Side-chain changes in a minibinder directed at Na(+)-translocating NADH-quinone reductase subunit F

A binder at this site has to cover two chemically different surfaces: loops rich in cysteine, glycine and polar residues, and a neighbouring helix that mixes aliphatic and basic side chains. The target is Na(+)-translocating NADH-quinone reductase subunit F from Candidatus Micrarchaeota, and the sequence used may represent a single domain. All effects on binding described here come from a model that predicts structures, and neither the structures nor the outcomes have been measured.

Target sequence: MAKVKIINDGGTLEIPDGSRLLDYTKETGMLYGCESGQCGTCICKVIKGKENLNSRSASEELILAKRSAQTNERLACQIWIKKGEVEIEY

Starting minibinder, 90 residues: SNAEVEMYVDQAEYAIEKYGLTTEKEKFIIIANMLTNGATEEKLDAIKIVAKKYMSEESAEKVIEKIKEVAEVNGLEAYDLIDEIAKEFN

In silico complex, binder last:
Amino acid sequence: MAKVKIINDGGTLEIPDGSRLLDYTKETGMLYGCESGQCGTCICKVIKGKENLNSRSASEELILAKRSAQTNERLACQIWIKKGEVEIEY
Amino acid sequence: SNAEVEMYVDQAEYAIEKYGLTTEKEKFIIIANMLTNGATEEKLDAIKIVAKKYMSEESAEKVIEKIKEVAEVNGLEAYDLIDEIAKEFN
Repeated sequence: MAKVKIINDGGTLEIPDGSRLLDYTKETGMLYGCESGQCGTCICKVIKGKENLNSRSASEELILAKRSAQTNERLACQIWIKKGEVEIEY
Repeated sequence: SNAEVEMYVDQAEYAIEKYGLTTEKEKFIIIANMLTNGATEEKLDAIKIVAKKYMSEESAEKVIEKIKEVAEVNGLEAYDLIDEIAKEFN
């Protein structure tokens, strides 16, 4: 089981290893748009545990670059949690 | 449905225009990323429409062929395959 803490509301999710963040956070305060890494609406900060996440895809890197994102920012709809613990702020 | 195809086309066109994507590689990356959340006939149809409208005839033909391969995988495998195929565009 992986643990995902949403710092904004202090909520913690326990989800299977390898789960997509989107599938467990649509009902939270996280904002999703296209869900396909195209619009950039879901940009978020990875506060801890970035090593537990999948690597950025070319699409995510393209959009993040166009938005001048910080190095700890990702598109939430493109995040899979491989294992361990992750803390996210949006 | 035709409404779903139109929705996916609009989302892809918005991304291309908003982020000023000018290269065939950038356009392929953005439109193919639709398939990472699961392939559907509507998504495939939308990708074909956008490719024909925004890319050269040669590139559009390549996209139409290659997205069949992407449609057979999901999640992280689709990302990796999209990144590899993207190297074949300018």

In the starting model, binder helix 1 runs past target C34, Q38 and C39 and reaches I63, K66 and R67. Binder helix 2 lies against the target helix and the loop around S36 and Q38. The binder loop that follows meets target R20, and binder helix 5 faces target N54, S57, Q78 and W80. Each design is made from, and compared with, the current lead, initially this starting sequence.

The first design carries Y79M in binder helix 5 and is predicted to bind better. The tyrosine lies against target S57, Q78 and W80 and hydrogen bonds to Q78. Methionine keeps the same neighbours without the hydrogen bond, suggesting that a flexible nonpolar chain fits this patch more comfortably than a rigid ring. This design becomes the current lead.

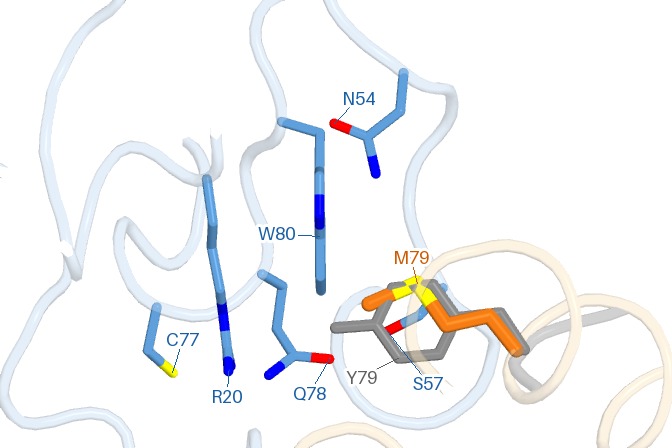
Y79M is shown with the old side chain in gray, the new one in orange and target residues, including S57, Q78 and W80, in blue. These views use one predicted model apiece and draw its polar contacts as dashes; the text counts only contacts that most of the models share.

With A15L in binder helix 1, computed binding goes down. Both residues touch target Q38, but binder Q11 now loses target C34 and binder Y19 loses target R67. New contacts from binder N33 and D83 to target residues 57 to 59 do not compensate. The larger leucine may push helix 1 out of position, and alanine is kept.

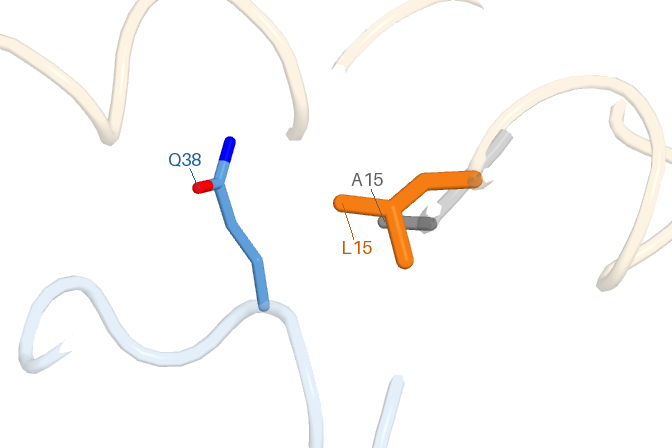
A15L is shown beside target Q38.

The predicted effect of E26F, in binder helix 2, is negative. Either side chain rests on target L62, so the contacts do not explain the result. One possibility is that a carboxylate suits the nearby target K66 better than a phenyl ring does. Glutamate stays.

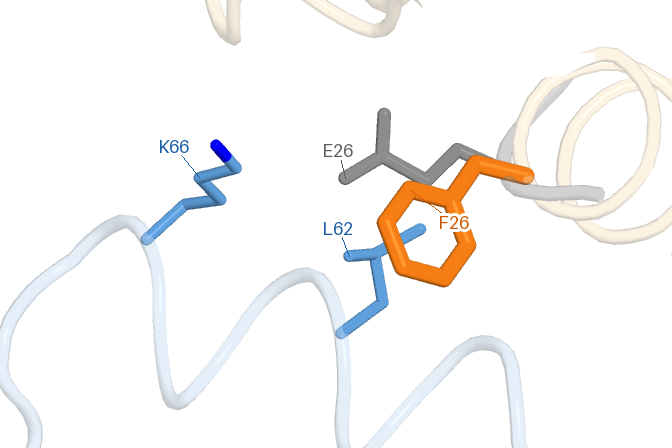
E26F is shown with target L62 and K66.

K48E, in binder helix 3, leaves computed binding about the same. Neither residue makes a lasting contact with the target, which probably accounts for the tolerance of a charge reversal. The mutation is not carried forward.

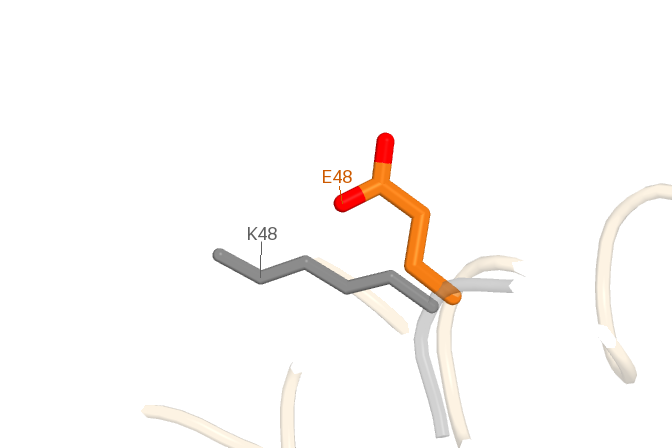
K48E is shown with no target residue near enough to draw.

Introducing I30A into binder helix 2 is expected to reduce affinity greatly. Isoleucine fits against target Q38, L62 and I63, linking the loop and helical parts of the site. Alanine retains only the backbone hydrogen bond to Q38 and probably leaves a gap in the hydrophobic packing. The current lead keeps I30.

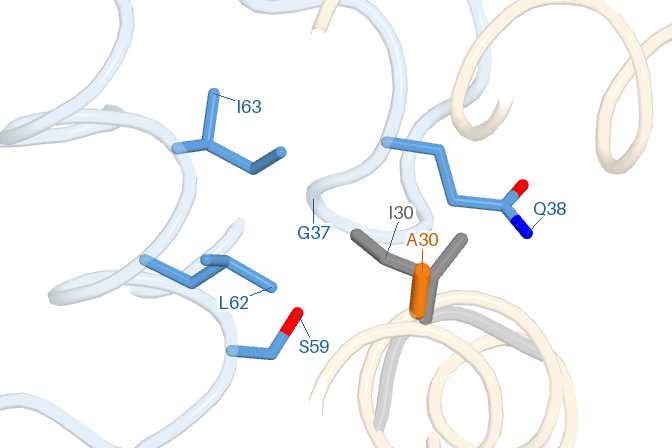
I30A is shown among target G37, Q38, S59, L62 and I63.

The next design combines N37D, in the binder loop after helix 2, with G75W in helix 5, and the modelled interface improves. Aspartate turns a hydrogen bond with target R20 into a salt bridge, while tryptophan lies against target W80, which glycine hardly reaches. Elsewhere, binder E26 gains a salt bridge to target K66, binder L76 leaves target N54 and W80, and binder M79 leaves target Q78. Charge pairing and aromatic packing could each help, but their shares cannot be separated. Both mutations enter the current lead.

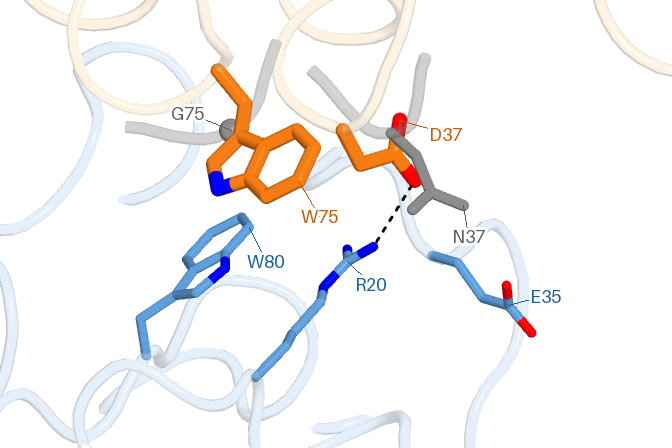
N37D and G75W are shown with target R20, E35 and W80.

Q11N, in binder helix 1, is expected to enhance affinity. Glutamine and asparagine both contact target C34, so the contacts offer no clear reason. The shorter amide may sit against the loop with less strain or less loss of freedom. N11 is carried forward.

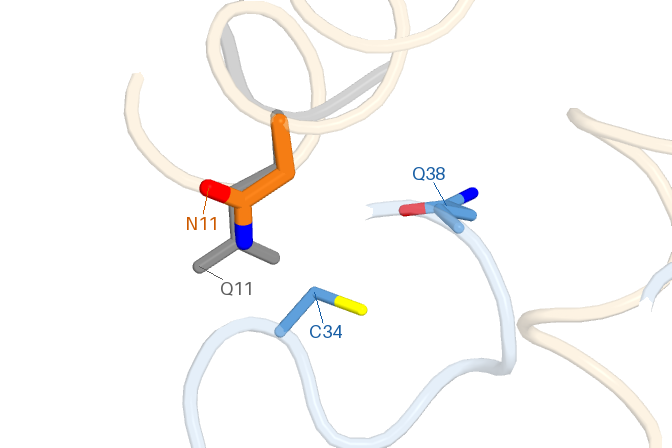
Q11N is shown next to target C34 and Q38.

A design with I31Q in binder helix 2 is predicted to bind far worse. Isoleucine only grazes target Q38, and glutamine has no persistent partner on the target. However, binder Y19 loses its hydrogen bond to target R67, and binder D37 and M79 lose their packing against target R20 and S57, while binder Y8 and D83 pick up contacts. These scattered changes suggest that I31 supports the binder's own fold, which a polar residue disturbs. Isoleucine is retained.

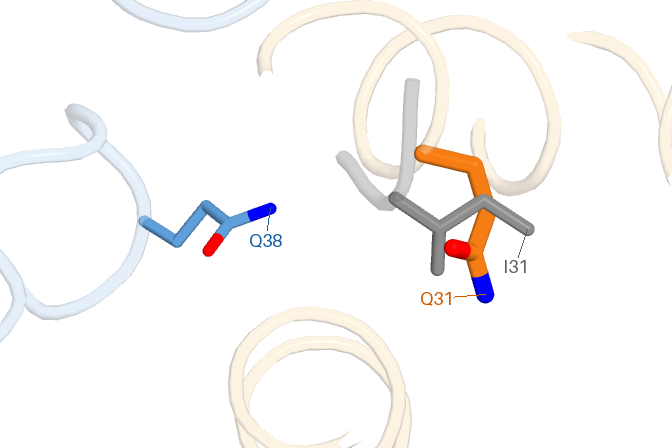
I31Q is shown near target Q38.

When Y19L in binder helix 1 is paired with N33S in helix 2, the modelled interface deteriorates sharply. Tyrosine contacts target C39, I63, K66 and R67, with hydrogen bonds to the C39 backbone and to R67, whereas leucine reaches only I63 and K66. Serine keeps the asparagine's bond to the target S36 backbone but loses S59 and Q78. Binder N11 and Y14 also separate from target C34 and C39, and new hydrogen bonds from binder T36 and D83 do not offset the losses. This design cannot apportion the effect between the mutations, and neither is kept.

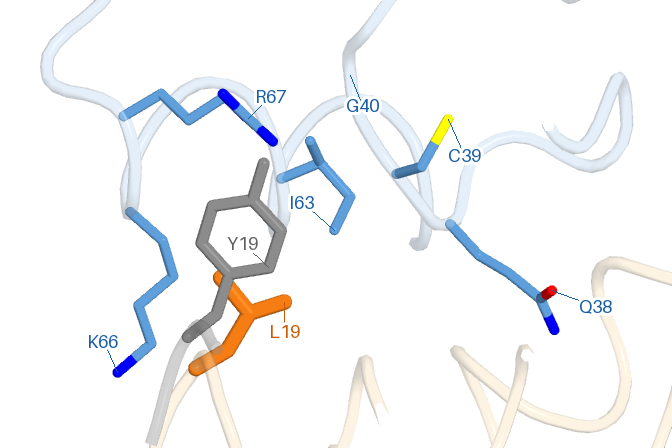
Y19L is shown with target C39, I63, K66 and R67.

With Y19T alone, computed binding goes down steeply. Threonine still touches target I63 and K66 but loses C39 and R67, hydrogen bonds included, and binder Y14 again loses target C39. A hydroxyl on a short side chain apparently cannot stand in for one held at the end of an aromatic ring. Y19 remains in the current lead.

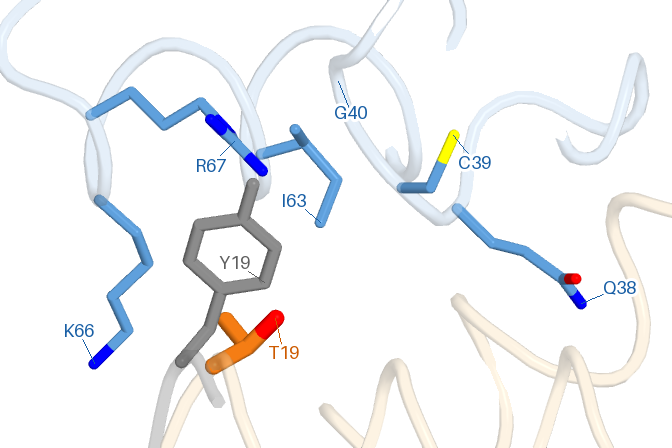
Y19T is shown among target C39, I63, K66 and R67.

For K53E, in binder helix 3, the predicted effect is essentially neutral. As at position 48, neither lysine nor glutamate engages the target consistently, so the sign of the charge seems to matter little. The current lead is unchanged.

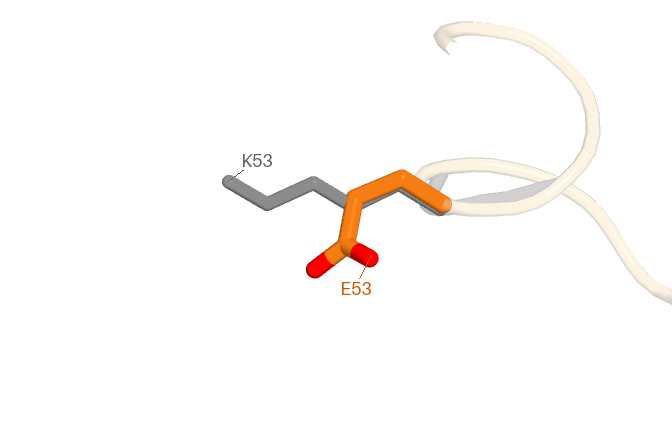
K53E is shown without target residues, as none is close enough.

N11A, in binder helix 1, has a strongly negative predicted effect. Asparagine sits against target C34, while alanine merely brushes C34 and Q38. Together with Q11N, this points to a preferred size, with glutamine longer than ideal and alanine too short, although the amide's polarity may also contribute. Asparagine stays.

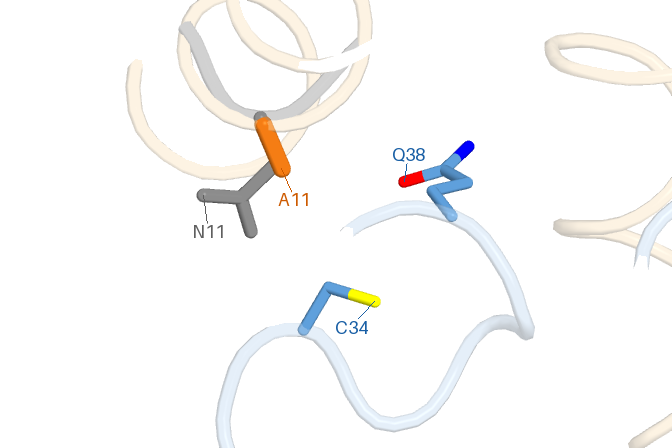
N11A is shown with target C34 and Q38.

The combination of Y19Q and N33S is predicted to bind much worse. Glutamine keeps only target I63 among the tyrosine's partners, and binder Y14 loses target C39. Serine hydrogen bonds to target Q38 and the S36 backbone but again gives up S59 and Q78. Given the result for Y19T, removal of the tyrosine could be enough to explain the decline, so the effect of N33S itself remains unknown. Both mutations are set aside.

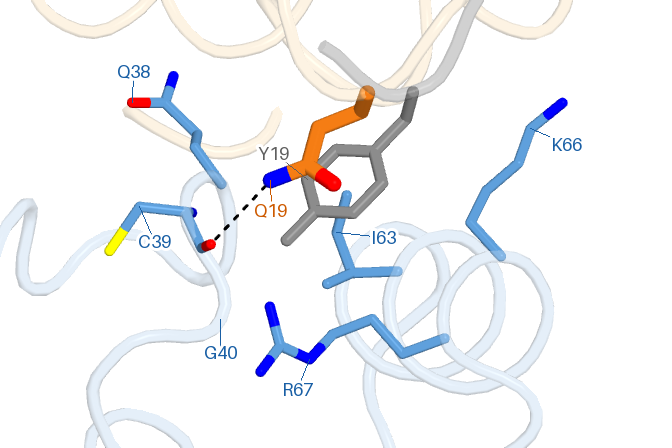
Y19Q is shown beside target C39, I63, K66 and R67.

With A15V in binder helix 1, the modelled interface deteriorates severely. Valine touches target Q38 just as alanine does, but binder N11 and Y14 lose target C34 and C39. Both larger residues tried here therefore cost neighbouring helix 1 contacts, which implies a tight space. Valine may fare worse than leucine because it branches next to the backbone and is less suited to a helix. A15 is retained.

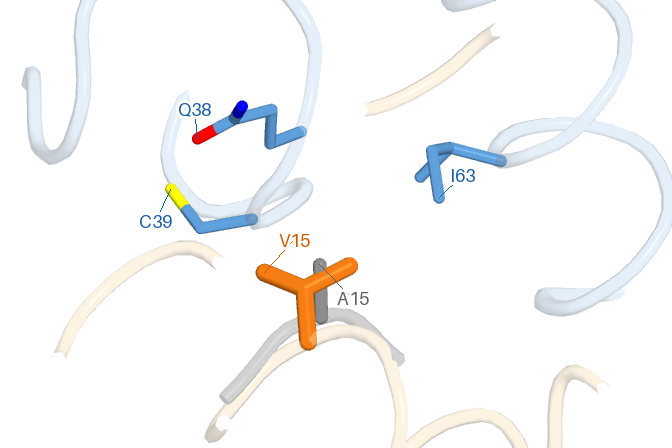
A15V is shown with target Q38, C39 and I63.

D37Y, in the binder loop after helix 2, is expected to reduce affinity. Tyrosine stays against target R20 and adds a contact with Q78 and a hydrogen bond to the C77 backbone, but it cannot form the salt bridge. The added contacts appear to be worth less than the charge pair, and aspartate is kept.

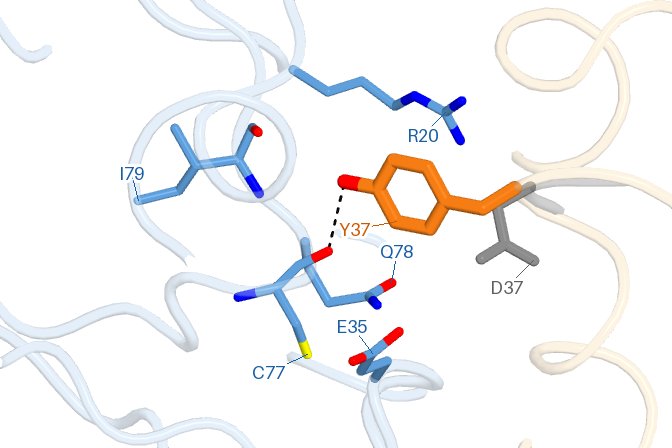
D37Y is shown near target R20, C77 and Q78.

For Y19I in binder helix 1 together with L21F in the following loop, computed binding goes down by a large margin. Isoleucine retains packing with target C39, I63 and K66 but loses R67 and the tyrosine's hydrogen bonds, and binder Y14 parts from target C39. Phenylalanine extends the leucine's contact with target L62 to I63 and K66, while binder G20 and I29 gain contacts with the same target helix. Extra nonpolar packing does not seem to replace the tyrosine, although L21F is not tested alone. Neither mutation is adopted.

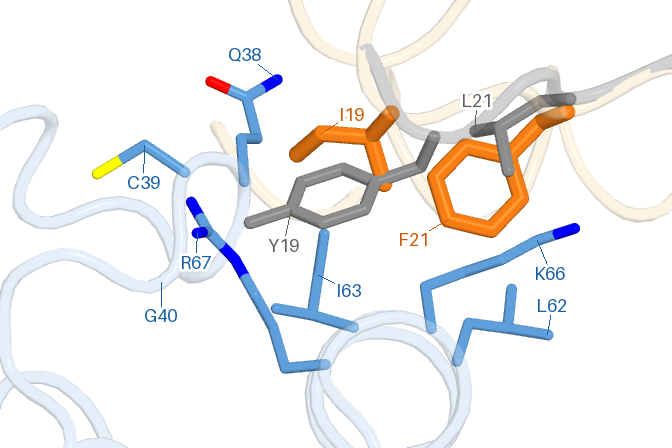
Y19I and L21F are shown with target C39, L62, I63, K66 and R67.

A design carrying the loop mutation D37M is predicted to bind worse. Methionine spreads over target R20, S36 and W80 but gives up the salt bridge to R20. As with tyrosine, a larger neutral residue touches more of the target and does less well, which supports the inference that charge matters here. D37 stays.

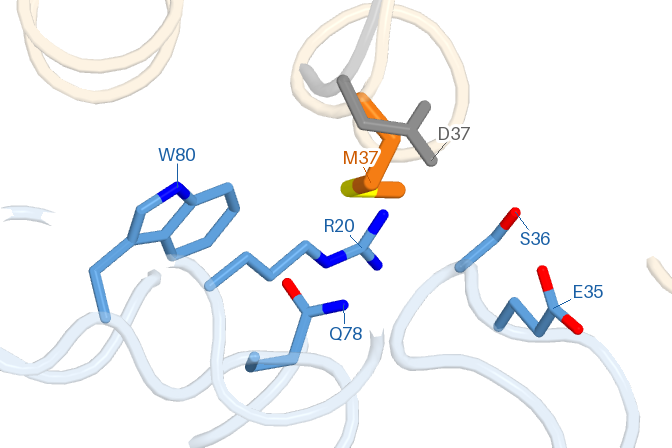
D37M is shown beside target R20, S36 and W80.

The best design overall carries Q11N, N37D, G75W and Y79M. It is predicted to bind far better than the starting minibinder, and its interface is modelled with confidence.

Final sequence: SNAEVEMYVDNAEYAIEKYGLTTEKEKFIIIANMLTDGATEEKLDAIKIVAKKYMSEESAEKVIEKIKEVAEVNWLEAMDLIDEIAKEFN

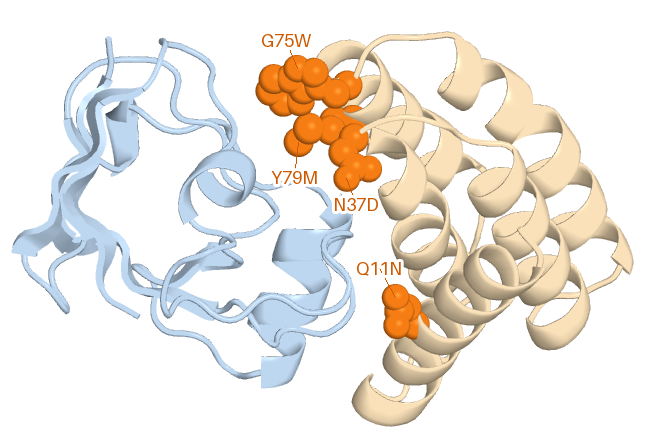
The whole final complex is shown with the target in pale blue, the binder in pale orange and the side chains that differ from the start as orange spheres.

The predictions favor a binder that bridges the target's cysteine-bearing loop and its helix. Tyrosine at binder position 19 does so with ring packing and hydrogen bonds to target C39 and R67, and isoleucine at 30 supplies aliphatic bulk against target Q38, L62 and I63. Along the target loop, they favor a short amide at binder position 11 and a small alanine at 15. Binder N33 hydrogen bonds to target S36 and Q78, though its separate contribution is untested. Acidic residues are preferred at binder positions 37 and 26, opposite target R20 and K66. In binder helix 5, methionine is preferred to tyrosine at 79, and tryptophan at 75 covers target W80, with a predicted benefit seen only alongside N37D.

The changes the predictions disfavor are replacing binder Y19 with shorter or aliphatic residues, trimming I30 or N11 to alanine, enlarging A15, making the supporting I31 polar, and trading either carboxylate for a bulky neutral group. Charge reversals at binder positions 48 and 53, away from the interface, bring no clear predicted gain or loss.